# Side-chain chemistry at a nanobody interface with a plasmid stabilization system protein

A surface that mixes hydrophobic and charged side chains poses a double problem: a binder must cover the nonpolar groups without stranding nearby charges away from water. This site on a bacterial plasmid stabilization system protein was such a surface, and the binder was a nanobody.

Target sequence: MRKLVWDSSFKHAFKKHTKNNQKLKELIFTAVDELAKDPFQAKLKTHKLSGQLKGLWACWVEYDCRIIFTFEYDKETNEEIIVLIDLGTHDEVY

Starting nanobody: EVQLVESGGGLVQAGGSLRLSCAASGSILIVLIMGWYRQAPGKQRVVVASIALLGRTDYSNSVKGRFTISRDNAKNTVYLQMNSLKPEDTAVYYCWLRAVGNIQYWGQGTQVTVSS

In silico complex, binder last:
Amino acid sequence: MRKLVWDSSFKHAFKKHTKNNQKLKELIFTAVDELAKDPFQAKLKTHKLSGQLKGLWACWVEYDCRIIFTFEYDKETNEEIIVLIDLGTHDEVY
Amino acid sequence: EVQLVESGGGLVQAGGSLRLSCAASGSILIVLIMGWYRQAPGKQRVVVASIALLGRTDYSNSVKGRFTISRDNAKNTVYLQMNSLKPEDTAVYYCWLRAVGNIQYWGQGTQVTVSS
Repeated sequence: MRKLVWDSSFKHAFKKHTKNNQKLKELIFTAVDELAKDPFQAKLKTHKLSGQLKGLWACWVEYDCRIIFTFEYDKETNEEIIVLIDLGTHDEVY
Repeated sequence: EVQLVESGGGLVQAGGSLRLSCAASGSILIVLIMGWYRQAPGKQRVVVASIALLGRTDYSNSVKGRFTISRDNAKNTVYLQMNSLKPEDTAVYYCWLRAVGNIQYWGQGTQVTVSS
């Protein structure tokens, strides 16, 4: 199980998108937990991004919500970690 | 190690246009937010515009409709197109970037002078 870090941009997007949407909040938490277990599970549909987001990754939360993230190394543990960066709609990401 | 190189400033008549650019060089981290601040003589440095990773923009009220921010992630470059310039836009303009890990970088500033 990988360590996850919530970048401040992800925290901001999370609050904004889930303010009046408890169902989405729970779907995002579920996706985050699954990313920590195995980011490449089929249900997450994890894939590399292209174009202006080249070098970043996206995974599925629901029809019109993706988690944008990247892999980094934790300097103290020398282990790969997942940094959660943003939430976006299909049209914002692609 | 990261350096921000601003360009495009200068002297322009009121009503004119300038395009600022700022490129990040060195060991490049993933840049989440890019933006521009400005500081007029005797005043505090204030935000002009910012652009997030997914392209969402924010502008100060004083520049809305006249200035346009954009970014090119392949070049790690942010741009500010400044149209309909006014003497009150005279300031040193600073490029600003925020990378993963809440790491922030500032440019040295470029002078923009708008004469009437």

All structures and outcomes described here were computed, and none was measured at the bench. Numbering runs sequentially along each chain, and residues belong to the nanobody unless marked as the target's. Each round edited the best design so far, called the parent sequence.

Round 1. Leu32Lys + Leu53Arg replaced leucines that lay against target Ile85 and target Leu53 and Leu56, respectively. The predicted effect on binding was a large reduction. No reliable pose emerged, plausibly because burying charges against hydrophobic side chains is costly.

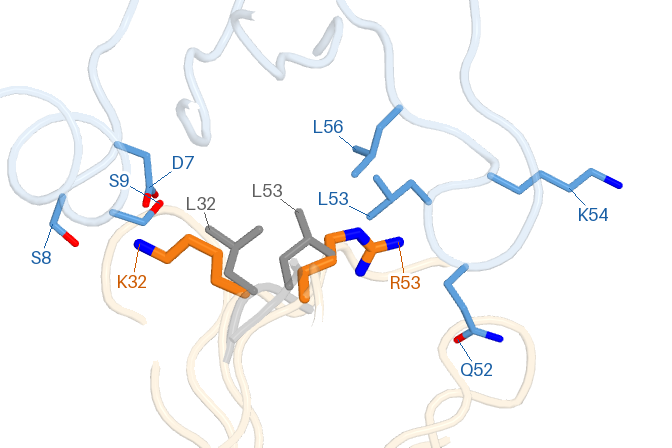
Leu32Lys + Leu53Arg overlaid on the parent pose near target Asp7, Leu53 and Leu56, with old side chains gray, new ones orange and target residues blue. Each close-up shows one of several predicted models, with close polar atoms joined by dashes; the text counts only contacts that most of the models share.

Round 2. Ile30Arg + Val100Leu altered an isoleucine resting on target Leu56 and Thr70 and a valine grazing target Val83 and Ile85. The variant outperformed the parent sequence in predicted binding and replaced it. Arg30 still covered target Leu56 and hydrogen-bonded to the backbone of target Gln52 and Lys54, while Leu100 met target Glu72. Longer reach at either position may have helped.

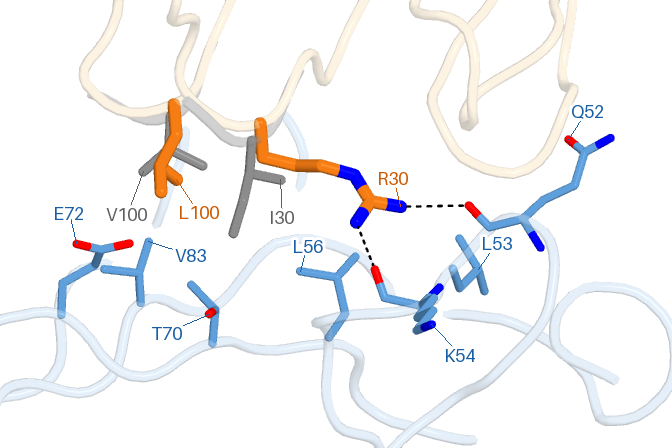
Ile30Arg + Val100Leu with target Gln52, Lys54, Leu56 and Glu72.

Round 3. Asp58Glu + Gly101Arg changed two residues without lasting target contacts. The computed verdict was improved binding, and both edits were carried forward. Glu58 brushed target His12, and Arg101 formed a salt bridge with target Glu72, a possible source of the gain.

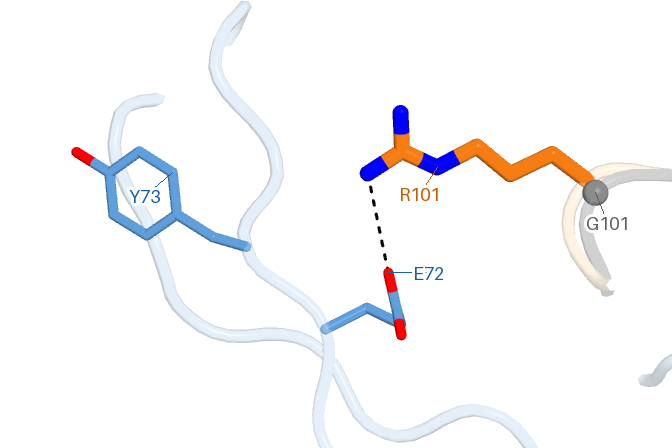
Gly101Arg beside target Glu72 and Tyr73.

Round 4. Ile33Val + Leu53Glu + Arg101Tyr involved, respectively, a glancing contact with target Ser9, packing against target Leu53 and Leu56, and the bridge to target Glu72. The modelled complex seemed far more loosely bound. Its geometry was uncertain, though a carboxylate facing leucines and the removal of an ion pair were both plausible penalties.

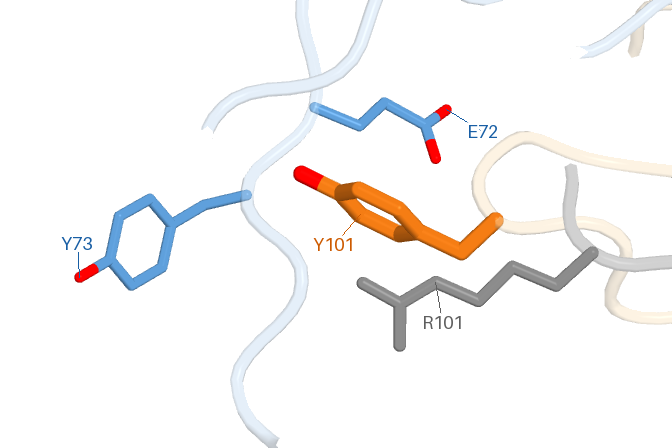
Arg101Tyr beside target Glu72 and Tyr73.

Round 5. Leu53Met + Leu100Lys + Arg101Asn changed the residue on the target's leucine pair, the leucine then touching target Thr70 and Glu72, and the arginine paired with that glutamate. The complex was predicted to be much less stable. Met53 preserved the packing and Lys100 lay against target Glu72, but Asn101 could not sustain the bridge. Hydrogen bonds to target Gln52 and Ser8 also disappeared, and these losses perhaps outweighed a new bridge from Glu58 to target Lys16.

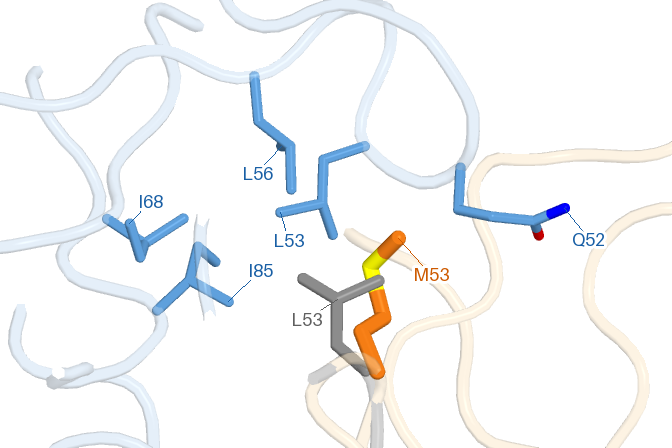
Leu53Met among target Leu53, Leu56, Ile68 and Ile85.

Round 6. Arg56Leu + Arg98Gly replaced arginines bridged to target Asp86 and Glu92 and to target Asp7, respectively. In this binder, the pair sharply reduced predicted binding. Leu56 settled against target Ala13 and Lys16, while Gly98 made no persistent contact. Nonpolar packing apparently could not compensate for the lost ion pairs and hydrogen bonds.

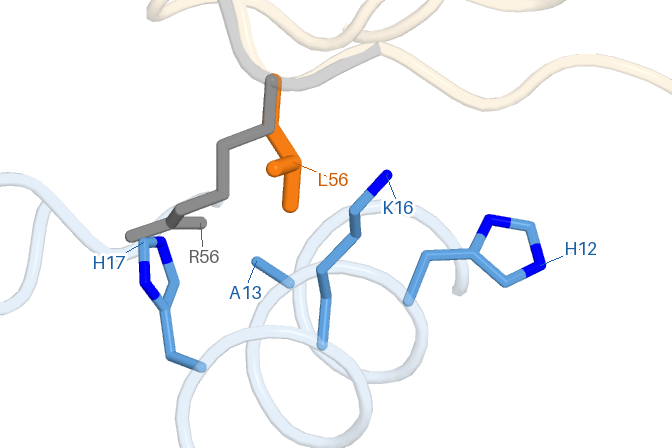
Arg56Leu near target Ala13 and Lys16, with the old binder overlaid on the new pose.

Round 7. Arg30Tyr + Leu32Ile changed the arginine bonded to the backbone of target Gln52 and Lys54 and the leucine on target Ile85. The expected effect on binding was a reduction. Ile32 kept its partner, and Tyr30 bonded to the backbone of target Gly55 and covered target Leu56 and Thr70. Leu100 lost contact with that threonine, so the ring may have displaced it.

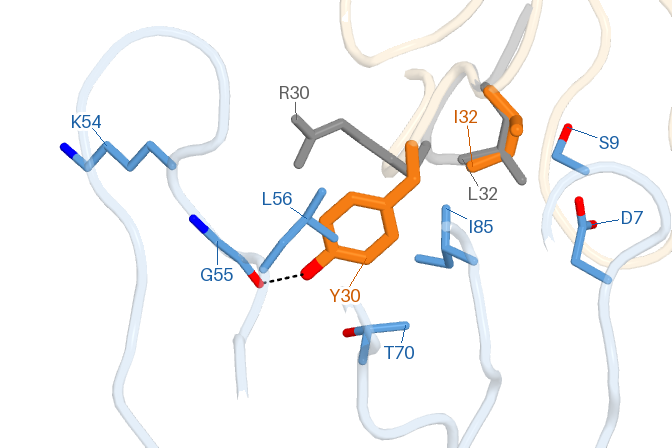
Arg30Tyr + Leu32Ile with target Gly55, Leu56, Thr70 and Ile85.

Round 8. Ile33Thr + Leu53Ile + Leu54Val altered residues that, respectively, grazed target Ser9, covered the target's leucine pair, and touched target Leu53 and Asp86. Predicted binding surpassed that of the parent sequence, and all three edits were retained. Thr33 and Ile53 kept the same partners, while Val54 met target Asp86 and Glu92. Arg56 lost its bridge to target Glu92 and approached the like-charged target Lys16, which now paired with Glu58. Beta-branched residues may have seated the loop better, although no edit was isolated.

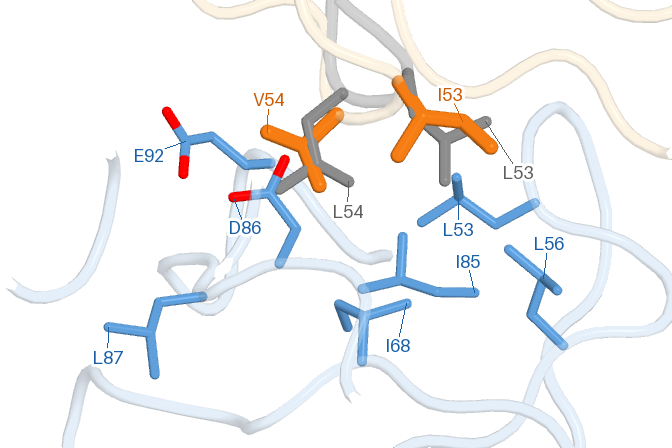
Leu53Ile + Leu54Val with target Leu53, Leu56, Asp86 and Glu92.

Round 9. Glu58Asp + Leu100Val shortened the residue engaging target His12 and Lys16 and the one lying against target Glu72. The computed verdict was greatly reduced binding. Asp58 only grazed target His12, as Val100 did target Glu72, suggesting insufficient reach.

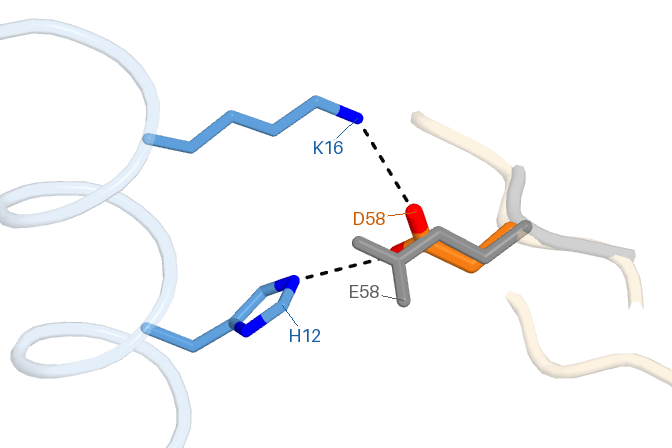
Glu58Asp beside target His12 and Lys16.

Round 10. Val54Leu + Glu58Asp + Arg101Gly involved the packing against target Asp86 and Glu92 and the bridges to target Lys16 and Glu72. The modelled complex seemed more loosely bound. Leu54 spread onto target Leu53, Ile68 and Val93, and Asp58 still bonded to target His12, but both bridges were gone, probably outweighing the added packing.

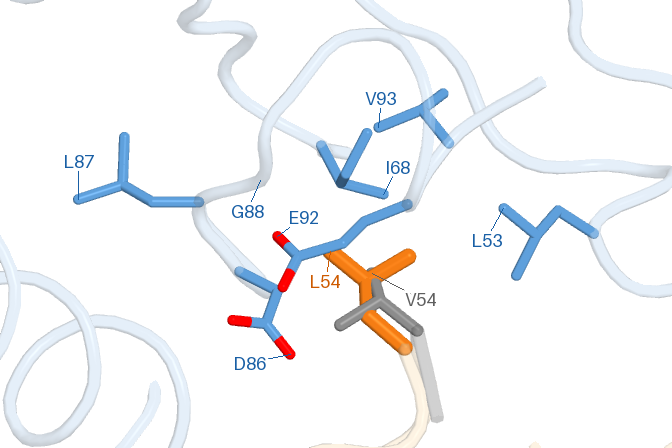
Val54Leu among target Leu53, Ile68, Asp86 and Val93.

Round 11. Leu32Phe + Arg56Pro replaced a leucine against target Asp7 and Ile85 and an arginine bonded to target Asp86 and the backbone of target Leu87. The complex was predicted to be far less stable. No dependable pose was found; the ring may have crowded the interface, or proline may have distorted the loop while removing its bridge.

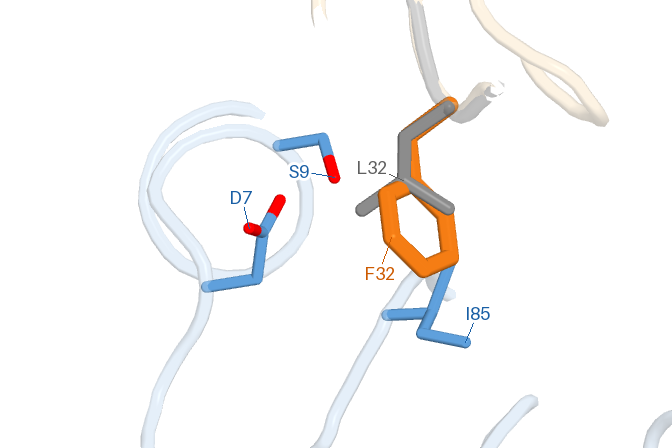
Leu32Phe overlaid on the parent pose near target Asp7, Ser9 and Ile85.

Round 12. Arg30Ser + Glu58Leu changed the partner of target Lys54 and Leu56 and that of target His12 and Lys16. Together they greatly weakened predicted binding. Ser30 scarcely reached target Leu56 and Leu58 found no lasting partner, pointing to lost polar contacts as the likely cause.

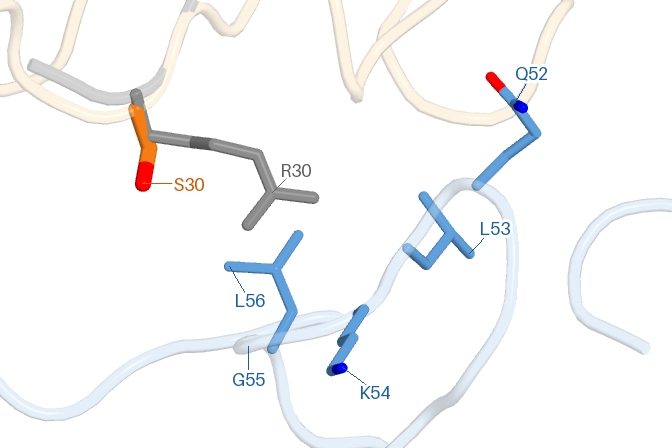
Arg30Ser near target Gln52, Lys54 and Leu56.

Round 13. Val54Ile + Arg98Tyr altered the valine against target Asp86 and Glu92 and the arginine bonded to target Asp7 and Ser8. The predicted effect on binding was a reduction. Ile54 added contact with target Leu53, and Tyr98 hydrogen-bonded to both former partners, but a neutral phenol probably substituted poorly for the salt bridge.

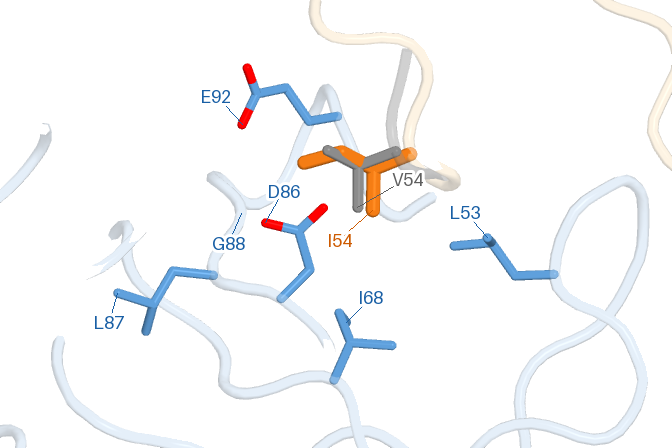
Val54Ile among target Leu53, Asp86 and Glu92.

Round 14. Val54Leu + Leu100Val changed the same valine and the leucine on target Glu72. Predicted binding fell far below that of the parent sequence. Leu54 touched target Leu53, Ile68 and Asp86, and Val100 still met target Glu72. Although Arg56 regained target Glu92, Ile53 lost target Leu53 and Glu58 lost target Lys16, suggesting that the edits had unsettled neighboring contacts.

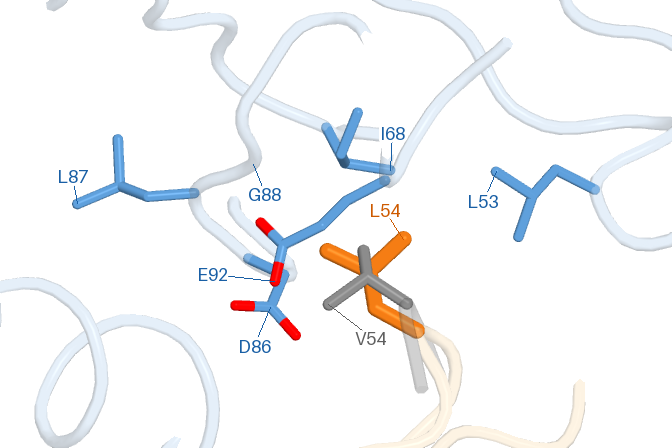
Val54Leu with target Leu53, Ile68, Asp86 and Glu92.

Round 15. Arg30Ile + Glu58Asp restored the starting residues at positions bonded to the backbone of target Lys54 and to target His12 and Lys16. The computed verdict was reduced binding. Contacts with target Leu56 and His12 survived, but the backbone bond and salt bridge did not, which probably explained the decline.

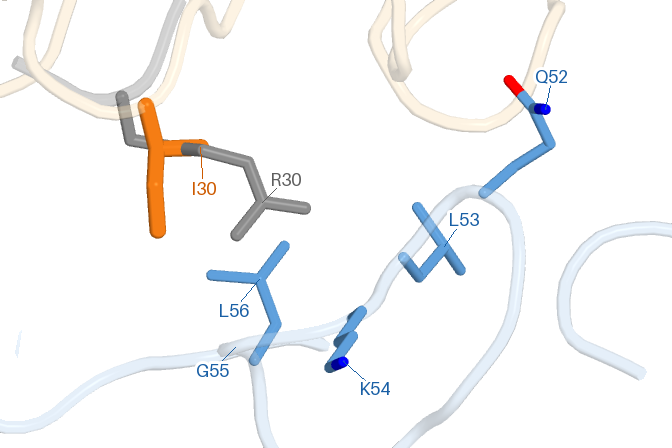
Arg30Ile near target Gln52, Lys54 and Leu56.

Round 16. Arg30Asn + Thr33Val + Glu58Tyr changed those same two residues and the threonine grazing target Ser9. The modelled complex seemed much more loosely bound. Asn30 only brushed target Leu56 and Thr70, Val33 remained peripheral, and Tyr58 held no contact, again implicating lost polar bonds.

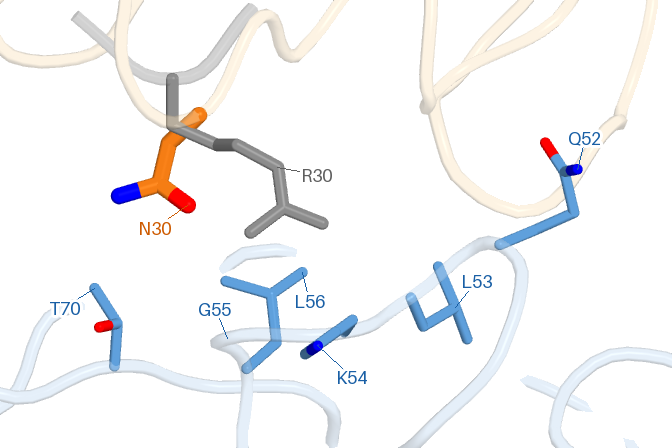
Arg30Asn near target Lys54, Leu56 and Thr70.

The best design came from round 8 and carried Ile30Arg + Ile33Thr + Leu53Ile + Leu54Val + Asp58Glu + Val100Leu + Gly101Arg. Its interface was confidently modelled, and its predicted binding far exceeded that of the starting nanobody.

Final sequence: EVQLVESGGGLVQAGGSLRLSCAASGSILRVLTMGWYRQAPGKQRVVVASIAIVGRTEYSNSVKGRFTISRDNAKNTVYLQMNSLKPEDTAVYYCWLRALRNIQYWGQGTQVTVSS

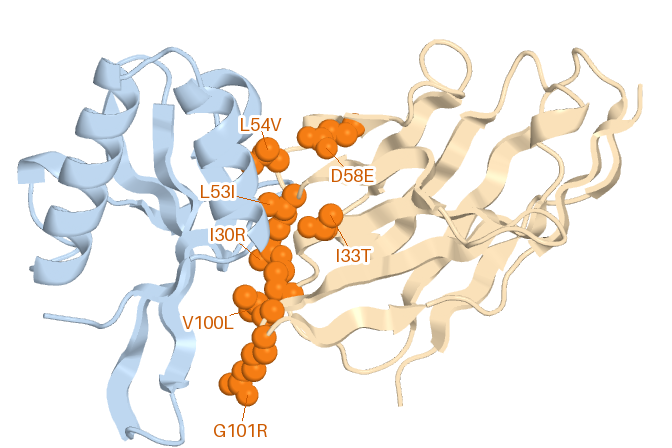
The final complex, with the target pale blue, the binder pale orange and side chains differing from the start as orange spheres.

Because edits always came in groups, the preferences of single positions remained inferences. The predictions favored an aliphatic center, with Leu32 on target Ile85 and Ile53 on target Leu53 and Leu56, flanked by a compact Val54 and by leucine rather than valine at position 100. Around it they favored long, charged side chains: Arg30 at the backbone of target Lys54, Glu58 at target His12 and Lys16, and Arg56, Arg98 and Arg101 opposite target Asp86, Asp7 and Glu72, respectively. They disfavored variants that put charge at positions 32 or 53, shortened or neutralized Glu58, or gave up these arginines, even in exchange for more packing.